# Reading a helical minibinder against bS20, one replacement at a time

The target was small ribosomal subunit protein bS20 from a Gammaproteobacteria bacterium.

Target sequence: MSSLSRPMANIQSAKKRSRQANSRNALKSSQRASIRTMIKSVEEAINQKDSSKAKDLFASAQKALDKLANKKVLPKNKVARQKSRLSNSIKKLG

Starting binder, the first parent sequence: SRKEEIKMEIEELKKELEEILNKFFPLLGKPIADHYIENLENASPKERDNILRQQAKLFDVVGGDVSEEDKKEAVKLIEKIIDALDELDAQ

The predicted pose of the binder on its target:
């Protein structure tokens, strides 16, 4: 086994055990924050009326959202609603 | 000063993180890296390790077309940023 495929040294291993007990809720929170940042970036481009940027950012966000839905990290209906909302907002930019 | 050296290191690591994150989230590496740094700065050491573990899992989920080397590099960059932030907090 490569030592690089494990957490860093003994310090990370000890932190991993302690944090594993506490991390079940924090794992969802941190992942939600990354997803929200993607969505906010698309929304900011929409608010700036930058249709080209909004379309490009939405394509990137959509790729990630679809992967999360396929892996059941997010419910498919929640992902579908987010995509539809952003798509409609981009269409309104013309 | 040591604080300034650590802050410069964090900025360099953030730039590297932006670039590799673009492989997972094209065009979104900067805003995601910006948010990671902000969240890590405001997090306890325990929360920092939880953020790292959660983001490693996210990279696996969304990184089906990203090399294992790049996935490991992304995790390593976040680990280095955490180590630097822990040291900065100790100053």
């Amino acid at each position: 086994m490569s030592s690089l495929s494990r957490p860093m040294a003994n310090i990370q291993s000890a932190k991993k055990r302690s944090r594993q007990a506490n991390s079940r809720n924090a794992l969802k929170s941190s992942q939600r924050a990354s997803i929200r940042t993607m969505i906010k970036s698309v929304e900011e481009a929409i608010n700036q009326k930058d249709s080209s940027k909004a379309k490009d950012l939405f394509a990137s966000a959509q790729k990630a959202l679809d992967k999360l839905a396929n892996k059941k990290v997010l419910p498919k209906n929640k992902v579908a609603r987010q995509k539809s909302r952003l798509s409609n907002s981009i269409k309104k930019l013309g | 000063s040591r604080k300034e050296e650590i802050k410069m290191e964090i900025e360099e690591l953030k730039k590297e993180l932006e670039e590799i994150l673009n492989k997972f989230f094209p065009l979104l590496g900067k805003p995601i890296a910006d948010h990671y740094i902000e969240n890590l700065e405001n997090a306890s050491p325990k929360e920092r390790d939880n953020i790292l573990r959660q983001q490693a899992k996210l990279f696996d989920v969304v990184g089906g077309d990203v090399s294992e080397e790049d996935k490991k590099e992304a995790v390593k960059l976040i680990e280095k940023i955490i180590d630097a932030l822990d040291e900065l907090d100790a100053q």

Everything that follows, structures and outcomes alike, was computed by a structure prediction model; nobody measured binding.

## Step 1: L52Q + Q55G

Predicted binding strength for the L52Q + Q55G variant seemed level with that of the parent sequence, which was kept. Both positions lie on the binder's helix 3. L52 had no steady contact with the target, and neither did Q52. Q55 had hydrogen-bonded to the target's S30, side chain and backbone, and to S34; G55 has no side chain to do so. The binder's L28 picked up packing on the target's A61, which may have offset some of that loss.

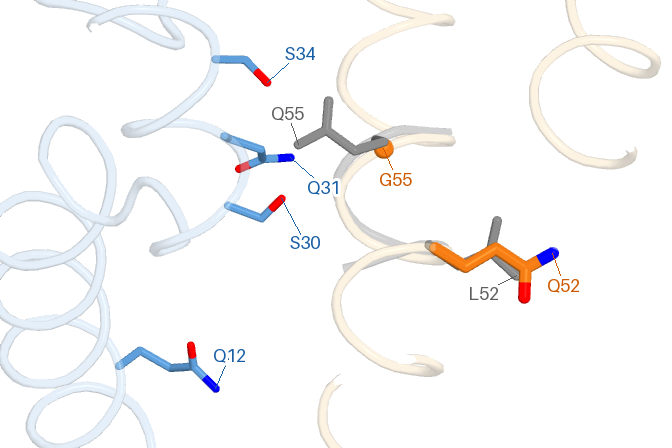
Close-up of L52Q and Q55G near target residues Q12, S30, Q31 and S34, with old side chains gray, new ones orange and the target's residues blue. These views use one predicted model apiece and draw its polar contacts as dashes; the text follows the consensus of the predictions, so the two can differ.

## Step 2: P26T + D83L

Record for P26T + D83L. Predicted outcome: a large loss of affinity, so the parent sequence stayed. In the parent, P26 sat in a binder loop, packing on the target's S60 and hydrogen-bonding to it through its own backbone. D83, on helix 4, made no steady contact. The model could not settle on a reliable placement for the variant, so its new contacts can't be read. One inference is that threonine, lacking proline's rigid ring, held the loop less firmly.

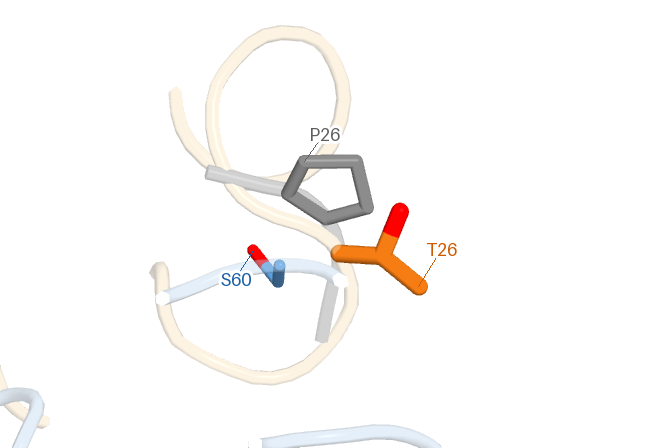
Close-up of P26T, with the target's S60.

## Step 3: Q54Y + V61S

In the Q54Y + V61S variant, predicted recognition of the target was far poorer, and the parent sequence was retained. Both residues are on helix 3. Q54 had packed on the target's K28 and Q31, with a backbone hydrogen bond to Q31. V61 had packed on the target's L68, K71 and V73. Again the model gave no trustworthy arrangement. Serine is smaller and more polar than valine, which probably suited the greasy L68 and V73 badly, though the tyrosine may have contributed too.

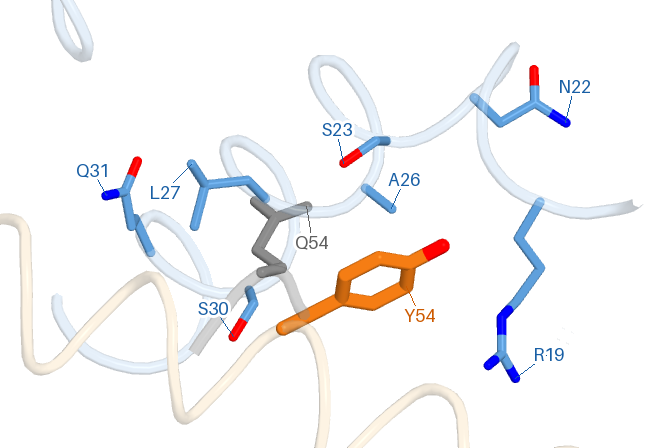
Close-up of Q54Y, with target residues R19, N22, S23, A26, L27, S30 and Q31.

## Step 4: E47D + N50S

As far as binding the target goes, E47D + N50S was predicted to be detrimental, a plain loss rather than a drastic one. The parent sequence went forward unchanged. E47 and N50, both on helix 3, had made no steady contact. In the variant, D47 hydrogen-bonded to the target's S23 and S50 lightly brushed its L27. The binder also shifted. I32 now packed on T37, N39 bonded to S29, and the backbone of S44 bonded to S23, but Q54 lost its packing on K28 and its backbone bond to Q31. The new contacts apparently did not make up for those losses.

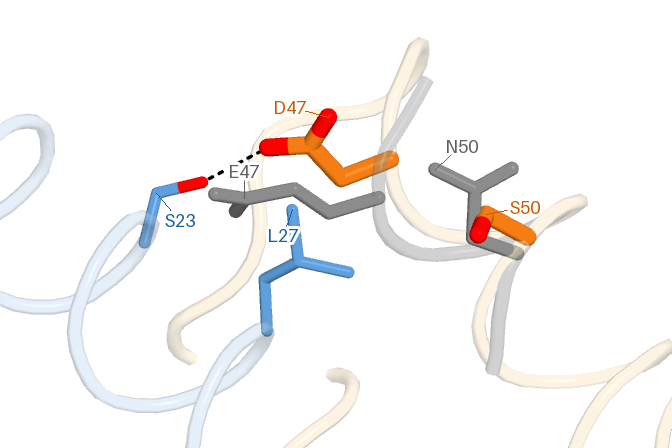
Close-up of E47D and N50S, with the old binder laid onto the new pose and target residues S23 and L27 drawn.

## Step 5: I32V + Q54E

Once I32V + Q54E was made, the binder was predicted to grip the target about as tightly as the parent sequence did, and the parent was kept. On helix 2, I32 had only light contact with the target's T37 and M38; V32 was similar, with S34 added. On helix 3, E54 kept the packing on K28 and Q31 and the backbone bond to Q31. Its side chain added hydrogen bonds to S30, including the S30 backbone. An acidic residue beside the positively charged K28 is sensible chemistry, yet these extra contacts brought no predicted gain here.

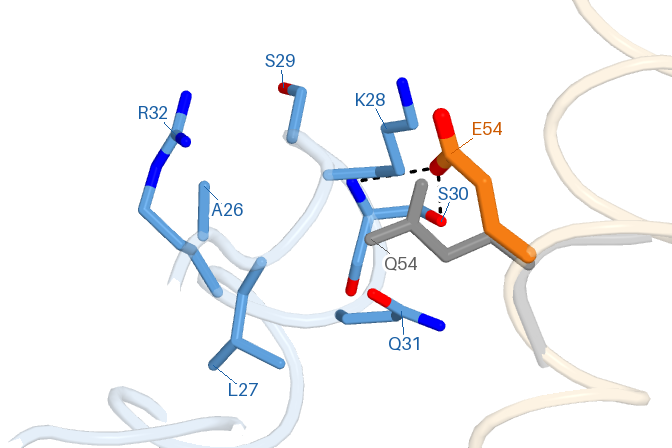
Close-up of Q54E, with target residues A26, L27, K28, S29, S30, Q31 and R32.

## Step 6: F25A + I51Y

The predicted binding strength of the F25A + I51Y variant seemed far lower than that of the parent sequence, which remained in place. F25, in a binder loop, had packed on the target's M38 and A64. I51, on helix 3, had packed on S30. No dependable pose came back for the variant. Alanine gives up nearly all of phenylalanine's greasy bulk, a likely cost against M38, but the larger tyrosine at 51 arrived in the same step, so the blame can't be divided.

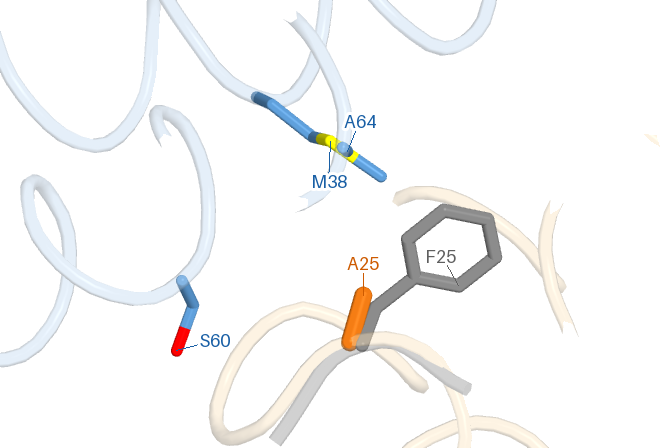
Close-up of F25A, with target residues M38, S60 and A64.

## Step 7: P26T + D49W

Record for P26T + D49W. Predicted outcome: another large loss of affinity, with the parent sequence carried on. P26T was back with a different partner. The parent's P26 contacted the target's S60 by packing and through its backbone, while D49, on helix 3, had no steady contact. The variant's placement was too uncertain to interpret. Since P26T had now fared badly in two different pairs, the loss of proline's rigidity became a more plausible common cause, although it was never tested alone.

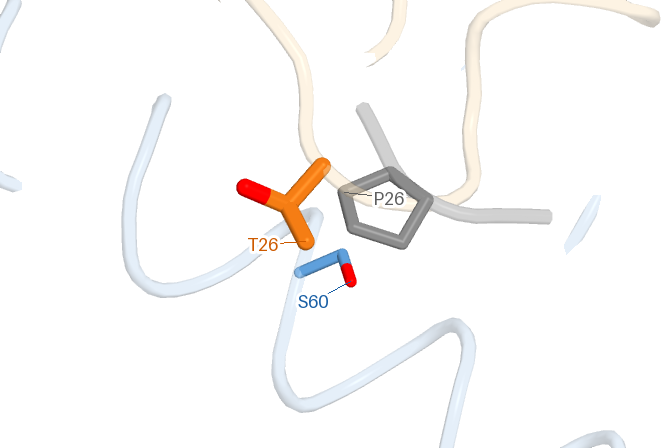
Close-up of P26T from the pair with D49W, with the target's S60.

## Step 8: Q54H + Q55R

In the Q54H + Q55R variant, recognition of the target was predicted to be much poorer, and the parent sequence held its place. These neighbours on helix 3 had done related jobs: Q54 packed on the target's K28 and Q31 and bonded to Q31 through its backbone, while Q55 bonded to S30 and S34. The model could not place the variant with any assurance. Arginine's positive charge may have been unwelcome in a region that includes the target's K28.

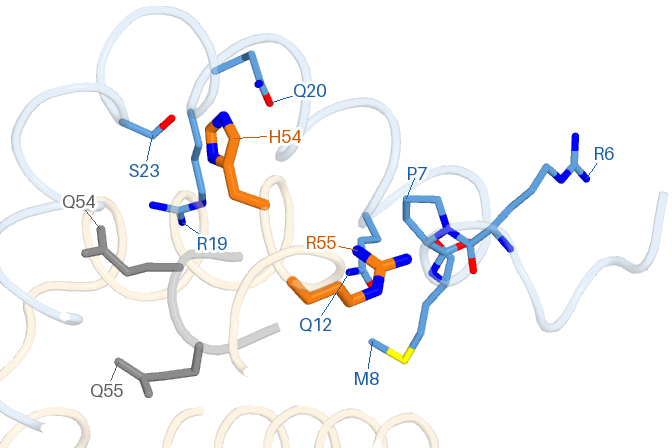
Close-up of Q54H and Q55R, with the variant laid onto the earlier design's pose and target residues R6, P7, M8, Q12, R19, Q20 and S23 drawn.

## Step 9: E47D + I51L

As far as binding the target goes, E47D + I51L was predicted to be detrimental, by a clear but not extreme margin. The parent sequence stayed. On helix 3, E47 had no steady contact and D47 gained none. I51 had packed on the target's S30; L51 did not. The binder shifted, and Q54 lost its contact with K28 and its backbone bond to Q31, while Q55 lost its bond to the S30 backbone. Leucine is as greasy as isoleucine but shaped differently, so shape may matter at this spot.

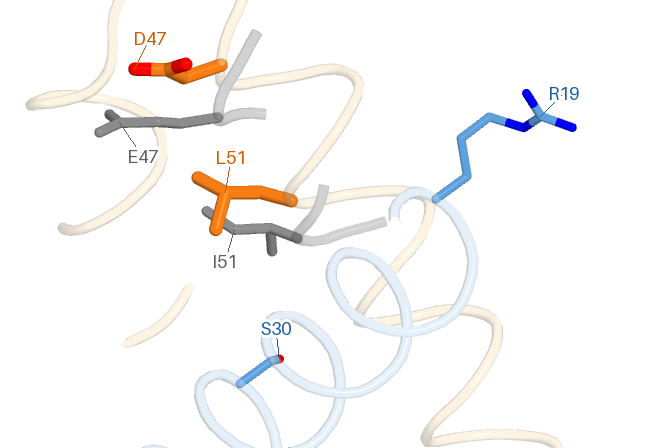
Close-up of E47D and I51L, with target residues R19 and S30.

## Step 10: L27Q + R53K

Once L27Q + R53K was made, the binder was predicted to grip the target far more loosely than the parent sequence did, so the parent was retained. L27, in the binder's loop, had packed on the target's D56. R53, on helix 3, had no steady contact, and lysine preserved its positive charge. The variant yielded no pose worth reading. Swapping a greasy side chain for a polar one at 27 is the likelier source of trouble, though that remains an inference.

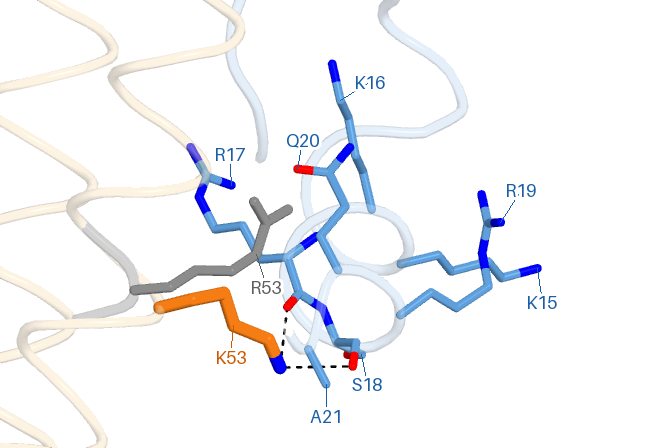
Close-up of R53K, with target residues K15, K16, R17, S18, R19, Q20 and A21.

## Step 11: E47K + K57P

Predicted binding strength for the E47K + K57P variant seemed far lower than for the parent sequence, which was kept. Both sites are on helix 3. E47 had no steady contact with the target, and K57 only grazed its Q31, so few direct contacts were at stake. The model offered no firm placement. Proline disrupts helices, and putting one in the middle of a contact helix probably hurt, while the charge reversal at 47 can't be excluded.

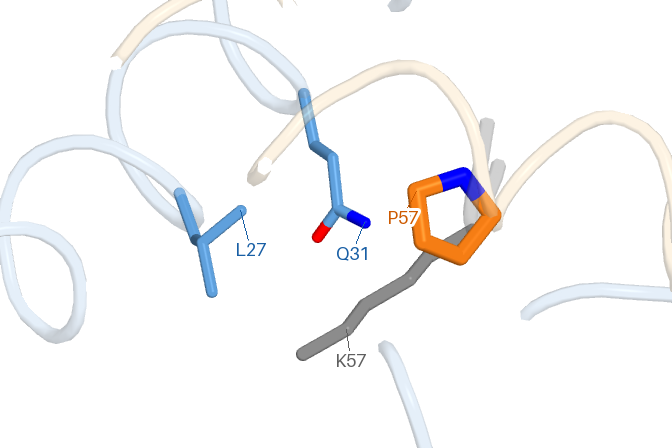
Close-up of K57P, with the variant laid onto the earlier design's pose and target residues L27 and Q31 drawn.

## Step 12: L28Q + E47R

Record for L28Q + E47R. Predicted outcome: a large loss of affinity, leaving the parent sequence as it was. L28, at the start of this story on helix 2, had packed on the target's M38, L57 and S60. E47, on helix 3, had no steady contact. The variant's pose was not reliable enough to describe. A polar glutamine facing M38 and L57 is a poor match for greasy neighbours, which probably explains at least part of the drop.

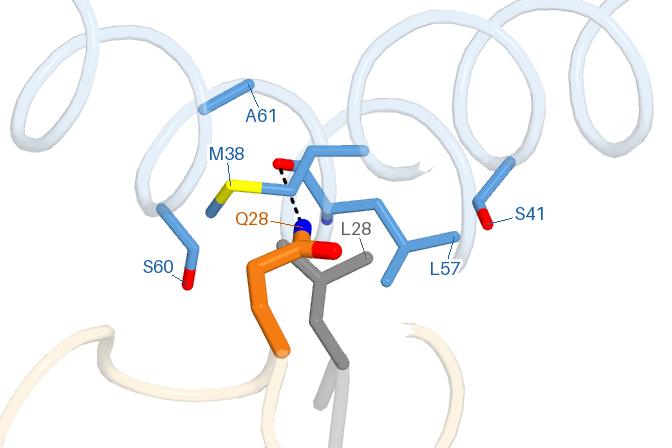
Close-up of L28Q, with target residues M38, S41, L57, S60 and A61.

## Step 13: L27A + R53G

In the L27A + R53G variant, predicted recognition of the target was far poorer, and the parent sequence carried on. This time there was a pose to examine. L27 had packed on the target's D56; the much smaller A27 only skimmed L57. R53 had no steady contact, nor did G53. The binder shifted, and V61 lost its packing on V73. Lost greasy bulk at 27 fits both this result and the earlier glutamine, but glycine can also loosen a helix.

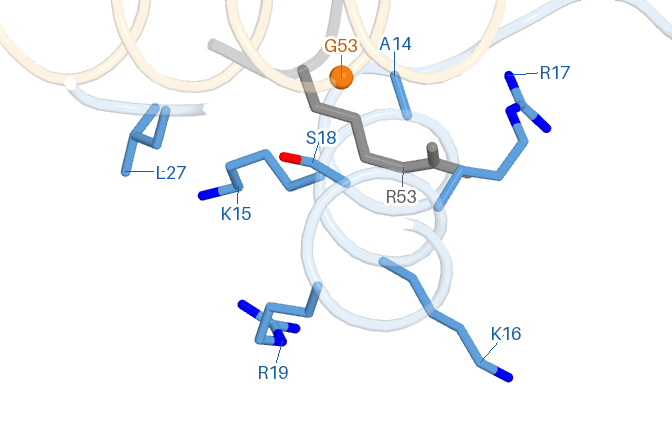
Close-up of R53G, with target residues A14, K15, K16, R17, S18, R19 and L27.

## Step 14: F25L + I32V

As far as binding the target goes, F25L + I32V was predicted to be severely detrimental; the parent sequence stayed. F25 had packed on the target's M38 and A64, while L25 reached only M38. V32 brushed T37, losing the light touch on M38. L28 gained packing on A61, but Q54 lost all its contacts with K28 and Q31. I32V had been tolerated alongside Q54E, which points to F25L, perhaps because leucine lacks the breadth of an aromatic ring.

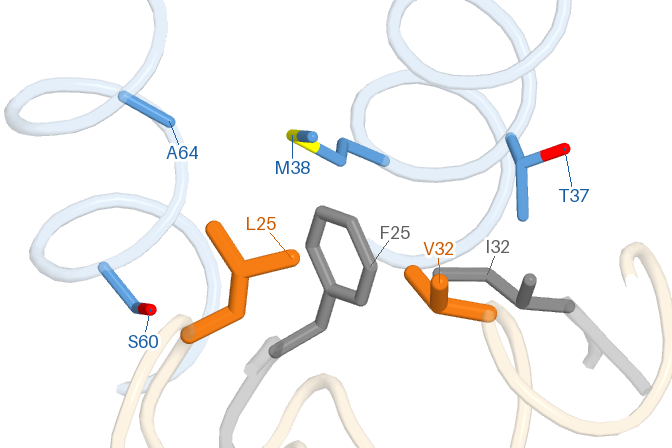
Close-up of F25L and I32V, with target residues T37, M38, S60 and A64.

## Step 15: I32H + V62E

Once I32H + V62E was made, the binder was predicted to hold the target far more loosely than the parent sequence did, and the parent was kept. I32 had only light contact with the target's T37 and M38. V62, on helix 3, had packed on L68 and hydrogen-bonded to K67 through its backbone. No secure pose emerged. A charged glutamate in place of valine probably sat poorly against the greasy L68, though histidine may have added to the damage.

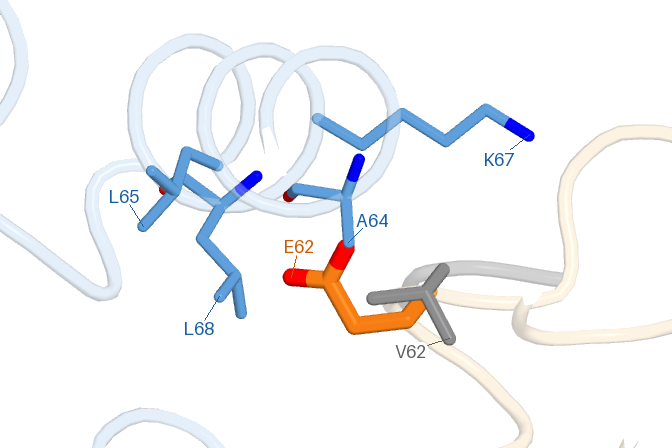
Close-up of V62E, with the variant laid onto the earlier design's pose and target residues A64, L65, K67 and L68 drawn.

## Step 16: R53I + Q54E

Predicted binding strength for the R53I + Q54E variant seemed level with that of the parent sequence, so nothing was carried forward. Neither R53 nor I53 made steady contact. E54 repeated its earlier behaviour: it kept K28 and Q31, kept the backbone bond to Q31, and added side-chain bonds to S30 and its backbone. The richer contacts again came without a predicted gain, and they don't explain why.

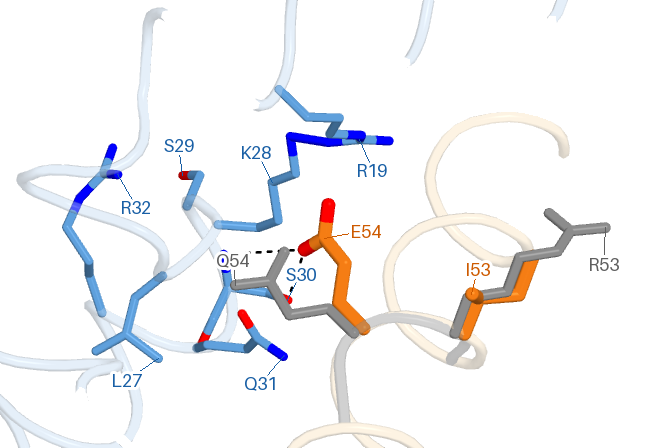
Close-up of R53I and Q54E, with target residues R19, L27, K28, S29, S30, Q31 and R32.

## Step 17: Q54E + K57E

Record for Q54E + K57E. Predicted outcome: a gain of affinity, and this pair became the new parent sequence. E54 made the same contacts as before with K28, S30 and Q31. One helical turn along, K57 had merely grazed the target's Q31, whereas E57 hydrogen-bonded to it. Q54E had been level in two other pairs, so K57E is a likely contributor. Replacing a positive charge with a negative one near K28 makes electrostatic sense, but K57E was not tried alone.

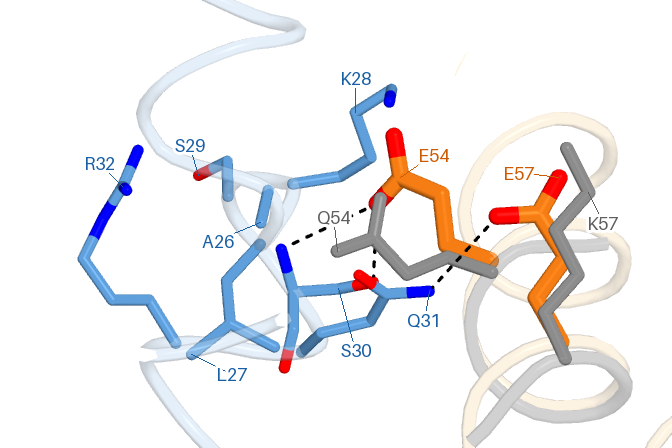
Close-up of Q54E and K57E, with target residues A26, L27, K28, S29, S30, Q31 and R32.

## Step 18: H35N + I51V

In the H35N + I51V variant, recognition of the target was predicted to be better than with the parent sequence, and the pair was carried forward. On helix 2, H35 had packed on the target's A33; N35 touched A33, S34 and T37 only lightly. On helix 3, V51 kept the packing on S30 that I51 had provided. These contacts don't account for the gain. Asparagine's smaller polar side chain may suit S34 and T37, but the two replacements were never separated.

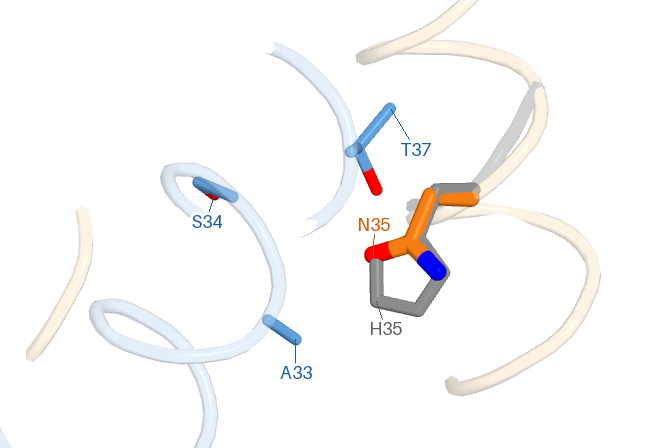
Close-up of H35N, with target residues A33, S34 and T37.

## The best design and what this target wants

The best design overall was the one from step 18, carrying H35N, I51V, Q54E and K57E, and it was predicted to bind far better than the starting binder.

Final sequence: SRKEEIKMEIEELKKELEEILNKFFPLLGKPIADNYIENLENASPKERDNVLREQAELFDVVGGDVSEEDKKEAVKLIEKIIDALDELDAQ

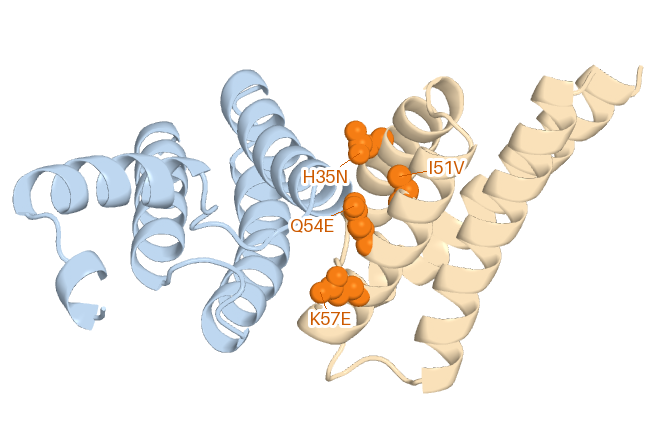
The whole final complex, with the target pale blue, the binder pale orange and the side chains that differ from the start as orange spheres.

The predictions favor a greasy patch on the binder facing the target's M38, L57, A64 and L68. F25 appears to want its aromatic ring, since pairs containing alanine or leucine there fell sharply. L27 and L28 are best left as leucines, and V61 and V62 as valines; polar or charged substitutes, and alanine at 27, all appeared in pairs that lost heavily. P26 is best kept, as threonine failed in both its pairings.

Along helix 3, the predictions favor acidic side chains near the target's K28. E54 was tolerated or better in all three of its pairs, and in the final model E57 formed a salt bridge with K28 as well as bonding to Q31. Tyrosine and histidine at 54, and proline at 57, came only in pairs that did badly. Position 51, beside S30, accepted valine, while leucine and tyrosine arrived in losing pairs. Q55 bonded to S30 and S34, yet glycine there cost nothing in its one pair; arginine is the substitute to avoid.

D65 formed salt bridges with the target's K63 and K67 and was never altered, so keeping it is prudent rather than proven. E47 made no steady contact in the parent sequence, but all four pairs that changed it lost ground, so it too is safer left alone. Because every replacement came with a partner, these lessons are leads to test one at a time.